# Designing a nanobody against an NtrC family response regulator

The target is a DNA-binding NtrC family response regulator from Amaricoccus, possibly just one domain of it. The site combines a helical face near its C-terminus, the end of an earlier helix, and loops near both termini. The binder is a 113-residue nanobody, numbered sequentially rather than by an antibody scheme.

Target sequence: MKTSLTSLEDILLLEDDALISLDTEDMLLSLGAGRVHVAHSLDEAEGIIARQKLDAAVLDLVIGAARSEDLARRLVEQSMPVIFASGYGDVGAIAEGLEHVPTVRKPYSAQALEAALAAAFSGYKMN

Starting nanobody: DVQLVESGGGLVQPGGSLRLSCAASESIYSLKVMAWYRQGPGEQRELVAVIFSLGATNYADSVKGRFTISRDNAKNMVYLLMSNLRPEDTAVYYCNRLGKEPWGQGTQVTVSS

The predicted pose of the binder on its target:
């Protein structure tokens, strides 16, 4: 199990709405993120993950017609801090094994985003 | 080039308390996310507590309820109040900008009867 030296330098933001992604990117930068890597689709997110070392992820729970839970599971299994963002119509249970991933409801404030990020770090231990 | 200087460590009996301080070299520089880490003998450095710029905090499970992180943005200071200390809390404690270089020399906390 690996949790050493968790940082906030490079954050993945999965969000297909252009205005929400700009606003959330600004919030993340103001909270201490070094860079925010925005993906508007799961395919873009996979591309970023393949070429960029990432420290945390903020994932829209439902993106277009797809759900991000499979991606979230892989990142959590790598001991990455992950949070979900959920929209108004997002119903249904969070997938098995992800019940403890913090979730913020849209529209969210910087305070809510900050609290979710803080909660996500507590799920990991250093070896 | 922010330098971080930890202080306030020492020898304390089990059940005791200490307050660690972290001073940043630039008095007007606004700190964002800050954290305390610790490294025990023969161990890797572990995250102990984190504090975000708007005040959100969290803690490693091993210290929840016993340690409190706080910050004074005007003074560029971060603190760790440690209470009900245990021998397993013995470590060098570092404050840091959540994993970013540079690291300070740390301050030794030794909990021994």
């Amino acid at each position: 199990m690996k949790t050493s030296l968790t940082s906030l330098e490079d954050i993945l933001l999965l969000e297909d709405d252009a205005l929400i992604s700009l606003d959330t990117e600004d919030m993340l930068l103001s909270l201490g993120a070094g860079r925010v890597h925005v993906a508007h689709s799961l395919d873009e997110a996979e591309g970023i993950i393949a070429r960029q070392k990432l420290d945390a992820a903020v994932l829209d729970l439902v993106i277009g017609a797809a759900r991000s839970e499979d991606l979230a599971r892989r990142l959590v299994e790598q001991s990455m801090p992950v949070i979900f963002a959920s929209g108004y119509g997002d119903v249904g249970a969070i997938a098995e094994g992800l019940e403890h991933v913090p979730t913020v409801r849209k529209p969210y404030s910087a305070q809510a985003l900050e609290a979710a990020l803080a909660a996500a770090f507590s799920g990991y231990k250093m070896n | 080039d922010v330098q971080l200087v930890e202080s306030g460590g020492g020898l304390v009996q089990p059940g005791g308390s200490l307050r660690l301080s972290c001073a940043a070299s630039e008095s007007i520089y606004s700190l964002k996310v800050m954290a305390w880490y610790r490294q025990g003998p023969g161990e890797q450095r572990e995250l102990v507590a984190v504090i975000f710029s708007l005040g959100a905090t969290n803690y490693a499970d091993s210290v929840k309820g016993r340690f409190t992180i706080s910050r004074d943005n005007a003074k560029n200071m971060v603190y760790l109040l440690m209470s009900n200390l245990r021998p397993e809390d013995t470590a060098v404690y570092y404050c840091n900008r959540l994993g970013k270089e540079p690291w300070g020399q740390g301050t030794q906390v030794t909990v021994s009867s």

All structures and outcomes here come from computation, not from experiments. Each trial edits the baseline, meaning the best design so far, and is compared with it. Edits are always in the binder.

## 1. F52K and G99S

This pair ranks far worse, with no reliable pose. In the baseline, the CDR2 residue F52 lies against target L8, E114, L117, A118 and F121, while G99 in CDR3 only grazes the target. A charged lysine probably suits that mostly hydrophobic patch poorly, though the serine could also contribute.

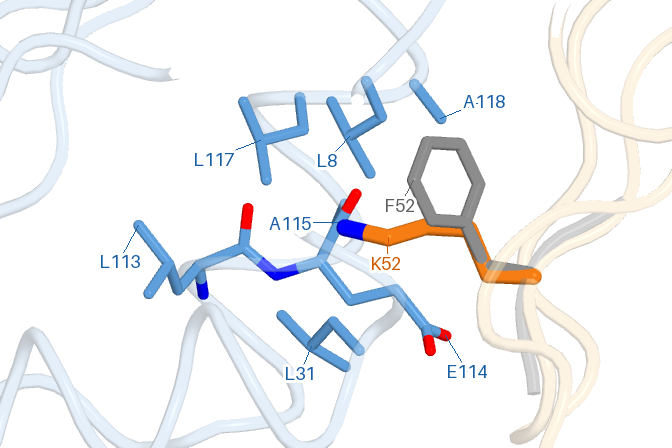
F52K laid onto the baseline pose near target L8, L117 and A118, with the old side chain gray, the new one orange and target residues blue. Dashes in these pictures mark polar contacts in a single prediction; the text goes by what most predictions agree on, which may be fewer bonds.

## 2. S53T and L98T

The ranking is about unchanged, so the baseline stays. In CDR2, T53 keeps serine's backbone hydrogen bond to target E114, and adds packing on target L31 and a bond to its backbone. In CDR3, T98 gives up leucine's packing on target S7, L8 and F121. A gain and a loss may be cancelling.

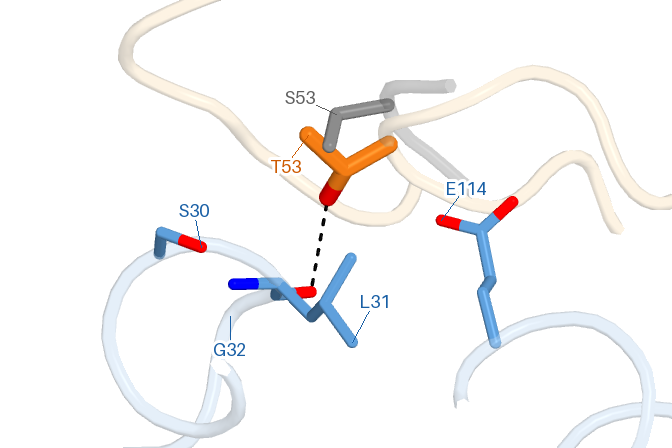
S53T beside target S30, L31 and E114.

## 3. L54F and L98D

These edits rank far worse and leave the pose uncertain. The original L54 in CDR2 rests on target A110, Q111 and E114, where a ring may be too bulky. Aspartate at 98 would put a charge beside target L8 and F121. Either could be responsible.

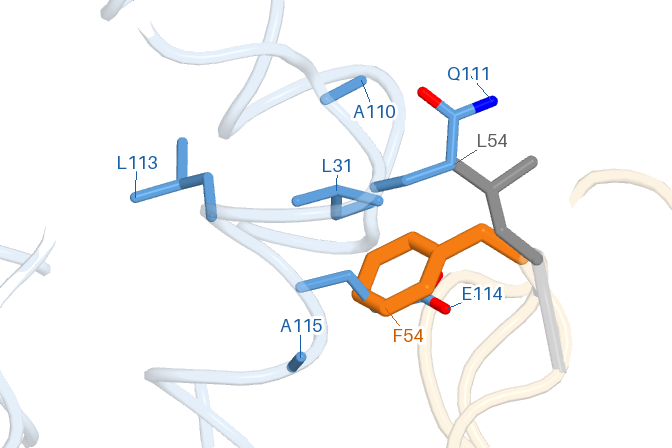
L54F laid onto the baseline pose near target A110, Q111 and E114.

## 4. K32S and A56F

The variant ranks far worse, and no dependable complex emerges. K32 in CDR1 normally bonds to the backbone of target L29 and packs on target L31 and G32, which serine may be too short to do. Phenylalanine could also crowd the spot where CDR2's A56 meets target E114.

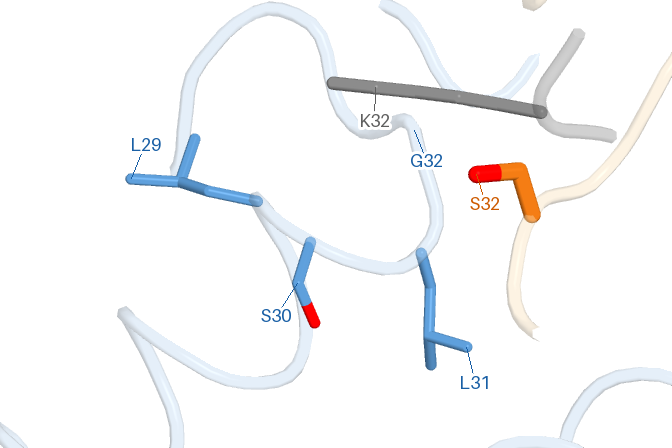
K32S next to target L29, S30, L31 and G32.

## 5. S53V and Y59S

This design is predicted to bind more tightly and becomes the baseline. V53 retains the backbone bond to target E114 and adds packing on target L31, a natural partner for a small hydrophobic side chain. Position 59 in CDR2 only brushes target S122 before and after, so valine is the likelier contributor, although it is not tested alone.

Elsewhere, binder K32 switches its backbone partner from target L29 to S30, and binder L98 picks up target T6. Framework residues Y37 and W103 lose, respectively, a bond to target T6 and packing on target L5.

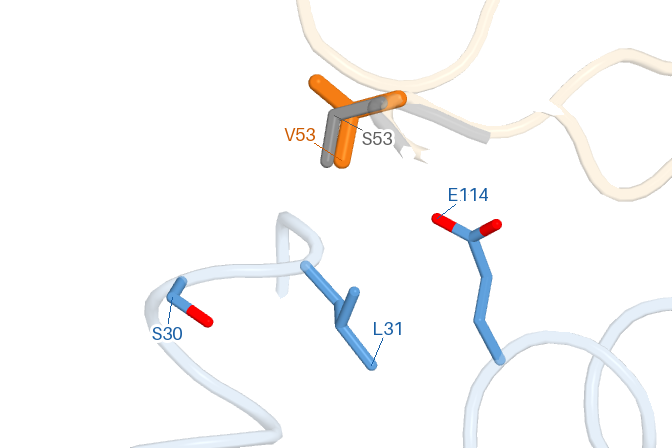
S53V with target S30, L31 and E114.

## 6. L98V and G99D

Predicted binding is weaker. L98 spans target T6, S7, L8 and F121, whereas the shorter valine reaches only T6. D99, like the glycine before it, hardly meets the target. Reduced packing is a plausible cause, but the added charge may matter too.

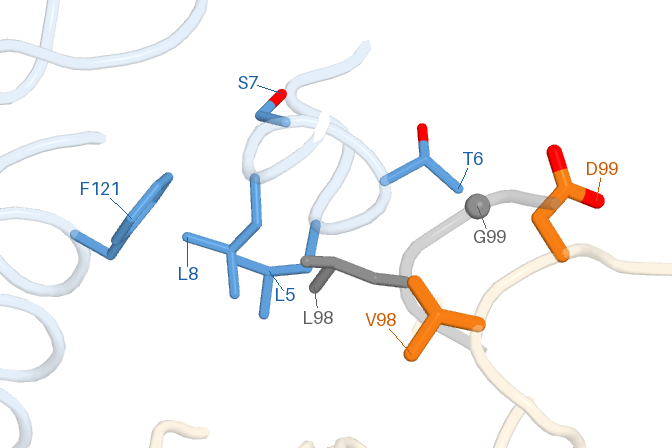
L98V and G99D near target T6, S7, L8 and F121.

## 7. G55F and A56E

The pair ranks worse. Both CDR2 positions keep their backbone bonds to target E114, and E56 adds a hydrogen bond to target Q111 and packing on A115. However, F55 gains nothing, and binder L98 loses target T6 and F121. Placing one glutamate against another, or removing a flexible glycine from the loop, may outweigh the new contacts.

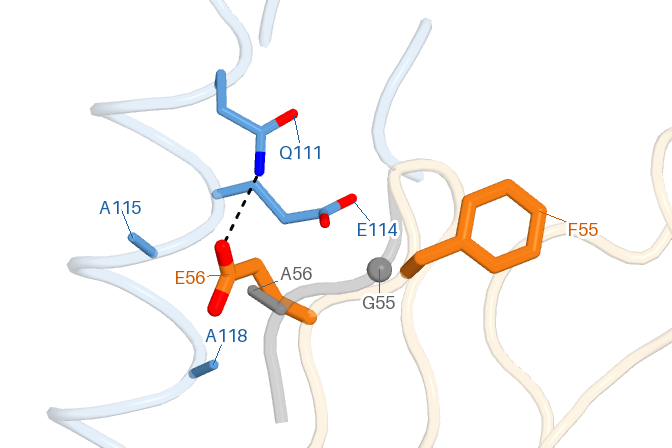
G55F and A56E along target Q111, E114, A115 and A118.

## 8. T57R and L98H

This combination also ranks below the baseline. Position 57 in CDR2 skims target A118 as either residue. H98 holds only target S7, losing T6, L8 and F121, which suggests that a polar ring stands in poorly for leucine.

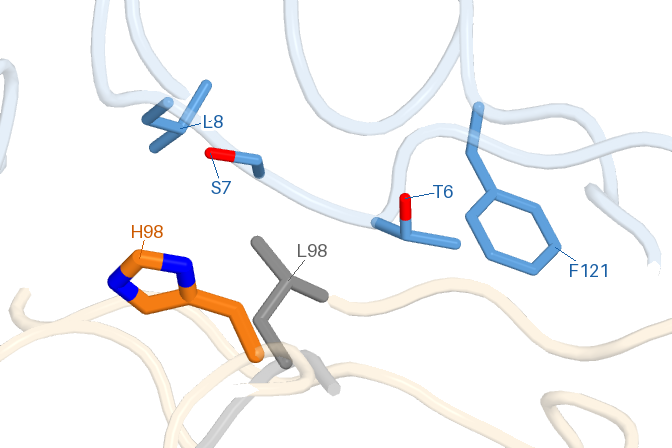
L98H facing target T6, S7, L8 and F121.

## 9. L54V and G99P

The result ranks far worse, without a trustworthy pose. L54 in this baseline bridges target L31 and the helix carrying A110, Q111 and E114. Valine may not span that gap, and proline may distort CDR3. The two effects cannot be separated.

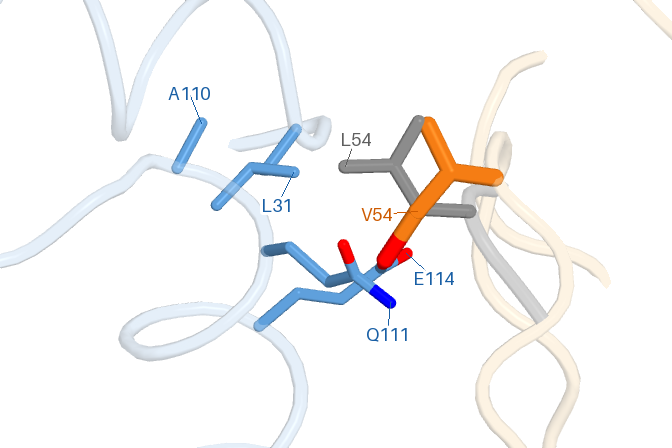
L54V among target L31, A110, Q111 and E114.

## 10. V50R

This edit is predicted to bind more weakly. V50 in CDR2 has no consistent target contact, while arginine reaches target F121. At the same time, binder L98 loses F121, binder N58 loses its packing on target A118, and binder Y37 loses target L5. The long, charged side chain appears to disturb its neighbours' packing.

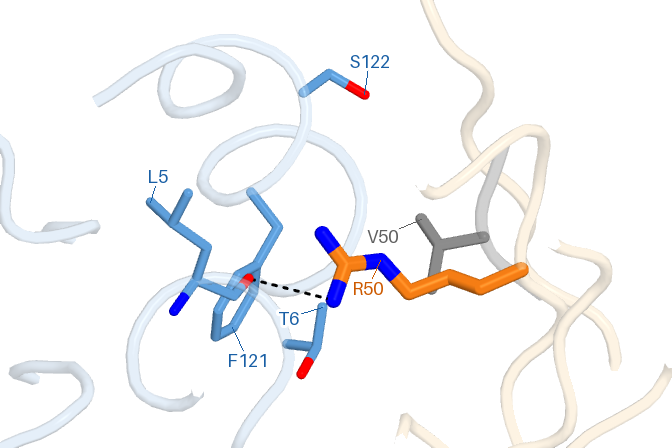
V50R near target T6, F121 and S122.

## 11. L98G

The design ranks far worse. Leucine's packing on target T6, S7, L8 and F121 shrinks to a faint touch on T6 and S7. As a lone edit, this shows that L98 matters to the prediction, probably by covering the target's N-terminal loop, though glycine may also loosen CDR3.

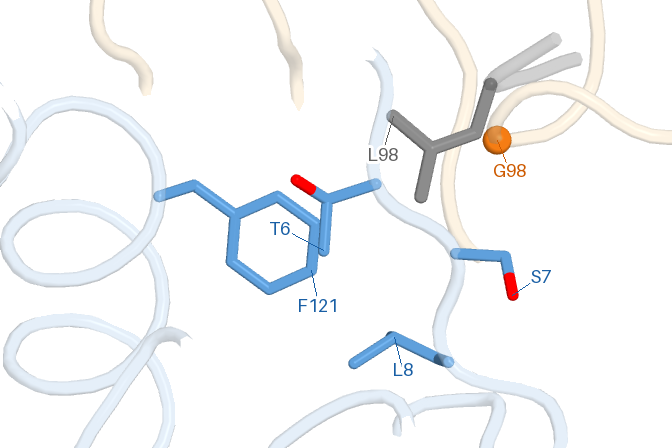
L98G opposite target T6, S7, L8 and F121.

## 12. K32L and T57S

These edits rank worse, and the pose shifts. Leucine packs on target L31 and G32 but cannot replace lysine's hydrogen bond to the backbone of target S30. Position 57 remains marginal. The lost bond may have helped set the binder's orientation.

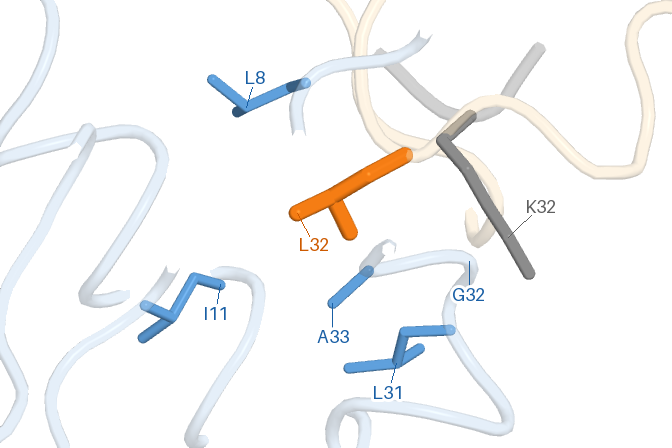
K32L near target L8, L31 and G32, with the old binder laid onto the new pose.

## 13. F52H

This single edit ranks far worse, and the model finds no convincing pose. F52 lies on target E114, L117, A118 and F121. Histidine keeps a flat ring but is smaller and more polar, so the patch seems to need hydrophobic bulk as well as shape.

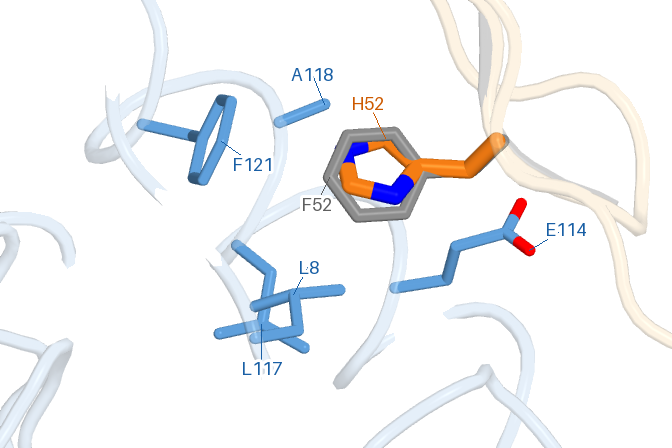
F52H laid onto the baseline pose near target E114, L117, A118 and F121.

## 14. V53N and A56I

The pair ranks far below the baseline, with the pose unresolved. Asparagine puts a polar amide where valine meets target L31. Isoleucine adds branching next to position 56's backbone bond with target E114. Either could upset the fit of CDR2.

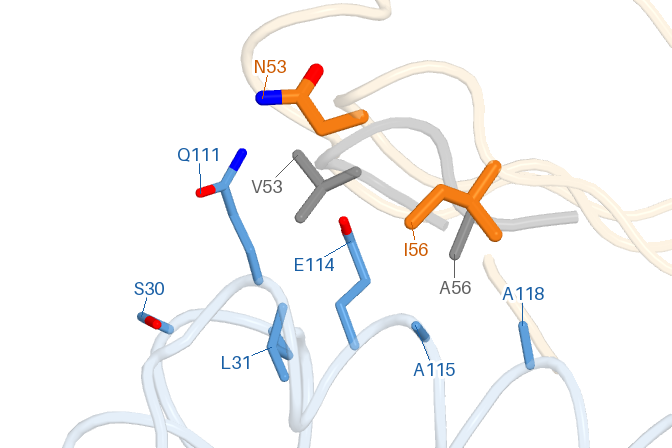
V53N and A56I near target L31, E114, A115 and A118.

## 15. F52N and K100R

Again the variant ranks far worse and lacks a reliable pose. Arginine could in principle preserve the salt bridge from K100 in CDR3 to target E9. Asparagine removes the ring that covers target L117, A118 and F121, making it the stronger suspect given trial 13.

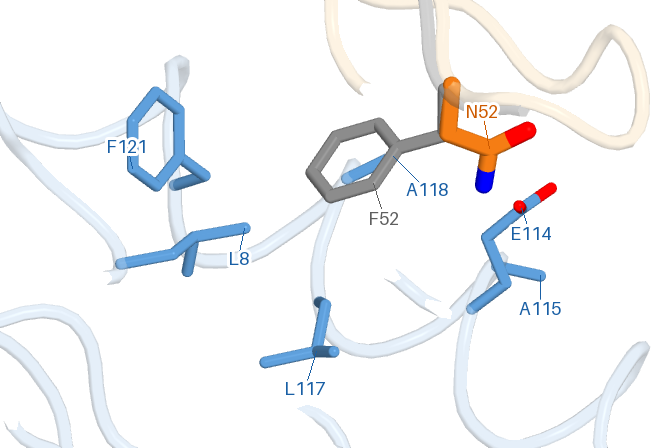
F52N laid onto the baseline pose near target L117, A118 and F121.

## 16. L54N and N58Q

Together these rank far worse, and no clear pose forms. N54 removes hydrophobic bulk between target L31 and A110. Glutamine lengthens N58, a CDR2 residue that bonds to target S122 and the backbones of A118 and A119. Neither edit can be singled out.

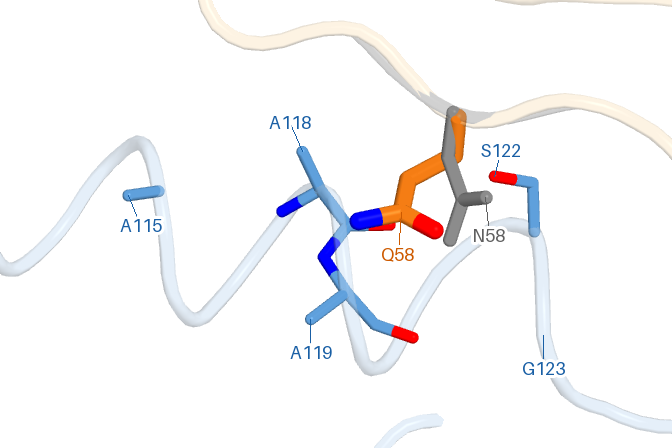
N58Q laid onto the baseline pose near target A118, A119 and S122.

## 17. N58V

Tighter binding is predicted, and the edit is carried forward. Valine gives up all of asparagine's hydrogen bonds, keeps its packing on target A118 and S122, and adds target M126. Elsewhere, binder K32 regains its bond to target L29 and binder L98 loses target F121.

With only one edit, the credit is clear. A likely reason is that an amide must shed water to form its bonds, so they may be worth less here than nonpolar packing.

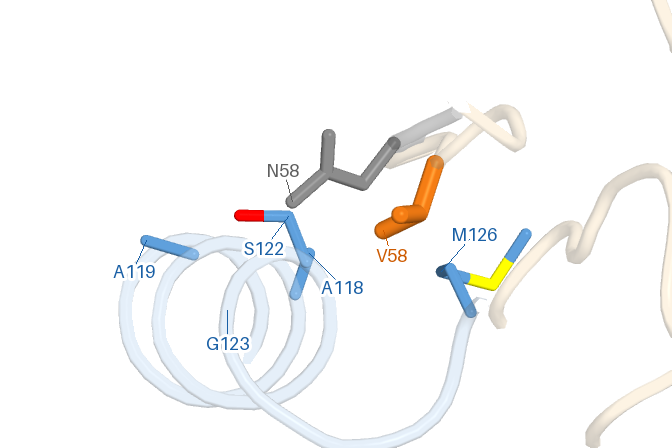
N58V against target A118, S122 and M126.

## 18. A56N and K100G

This pair ranks better and is kept. N56 preserves the backbone bond to target E114, adds another hydrogen bond to it, and extends its packing to target A115 and A118. G100 abandons the salt bridge to target E9, and binder K32 loses its bond to target L29. A neutral hydrogen-bond donor suits a glutamate, so N56 plausibly drives the gain, though glycine could help by relaxing CDR3.

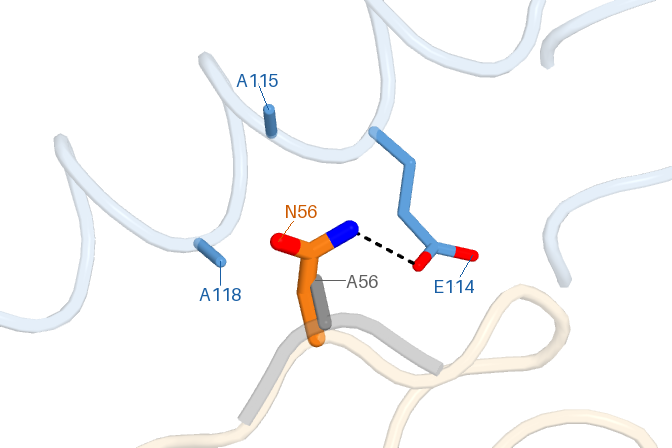
A56N beside target E114, A115 and A118.

## The final design

The best design comes from trial 18 and ranks far better than the start, with a confidently predicted interface. It carries S53V, A56N, N58V, Y59S and K100G.

Final nanobody: DVQLVESGGGLVQPGGSLRLSCAASESIYSLKVMAWYRQGPGEQRELVAVIFVLGNTVSADSVKGRFTISRDNAKNMVYLLMSNLRPEDTAVYYCNRLGGEPWGQGTQVTVSS

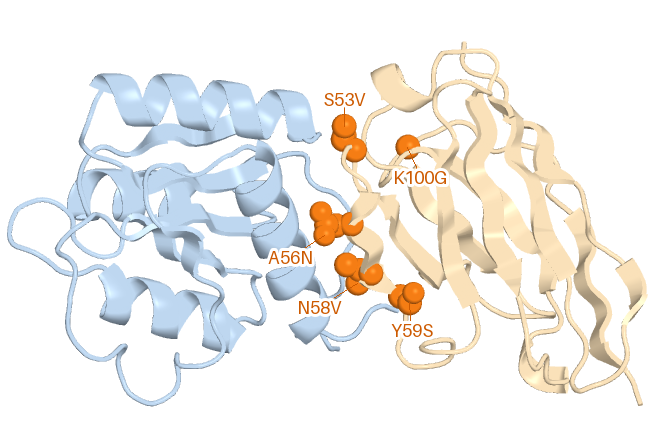
The final complex, with the target pale blue, the binder pale orange and the side chains that differ from the start as orange spheres.

## What this target wants

The predictions favor an interface carried by CDR2, with the backbone of binder positions 53 to 56 hydrogen-bonding to target E114. Around that anchor they favor phenylalanine at 52 over target L8, A118 and F121, and valine at 58 toward target S122 and M126. Paired edits also point to valine at 53 and leucine at 54 against target L31, glycine at 55, and a small neutral donor at 56.

Outside CDR2, they favor leucine at 98 on the target's N-terminal loop and, less certainly, lysine at 32 reaching the backbone of target S30. The salt bridge from binder position 100 appears dispensable.

Avoid polar replacements at binder position 52, arginine at 50 and glycine at 98. Be wary of other substitutions at 54 and 98, and of bulky hydrophobic or acidic residues at 56, although that evidence comes only from paired edits.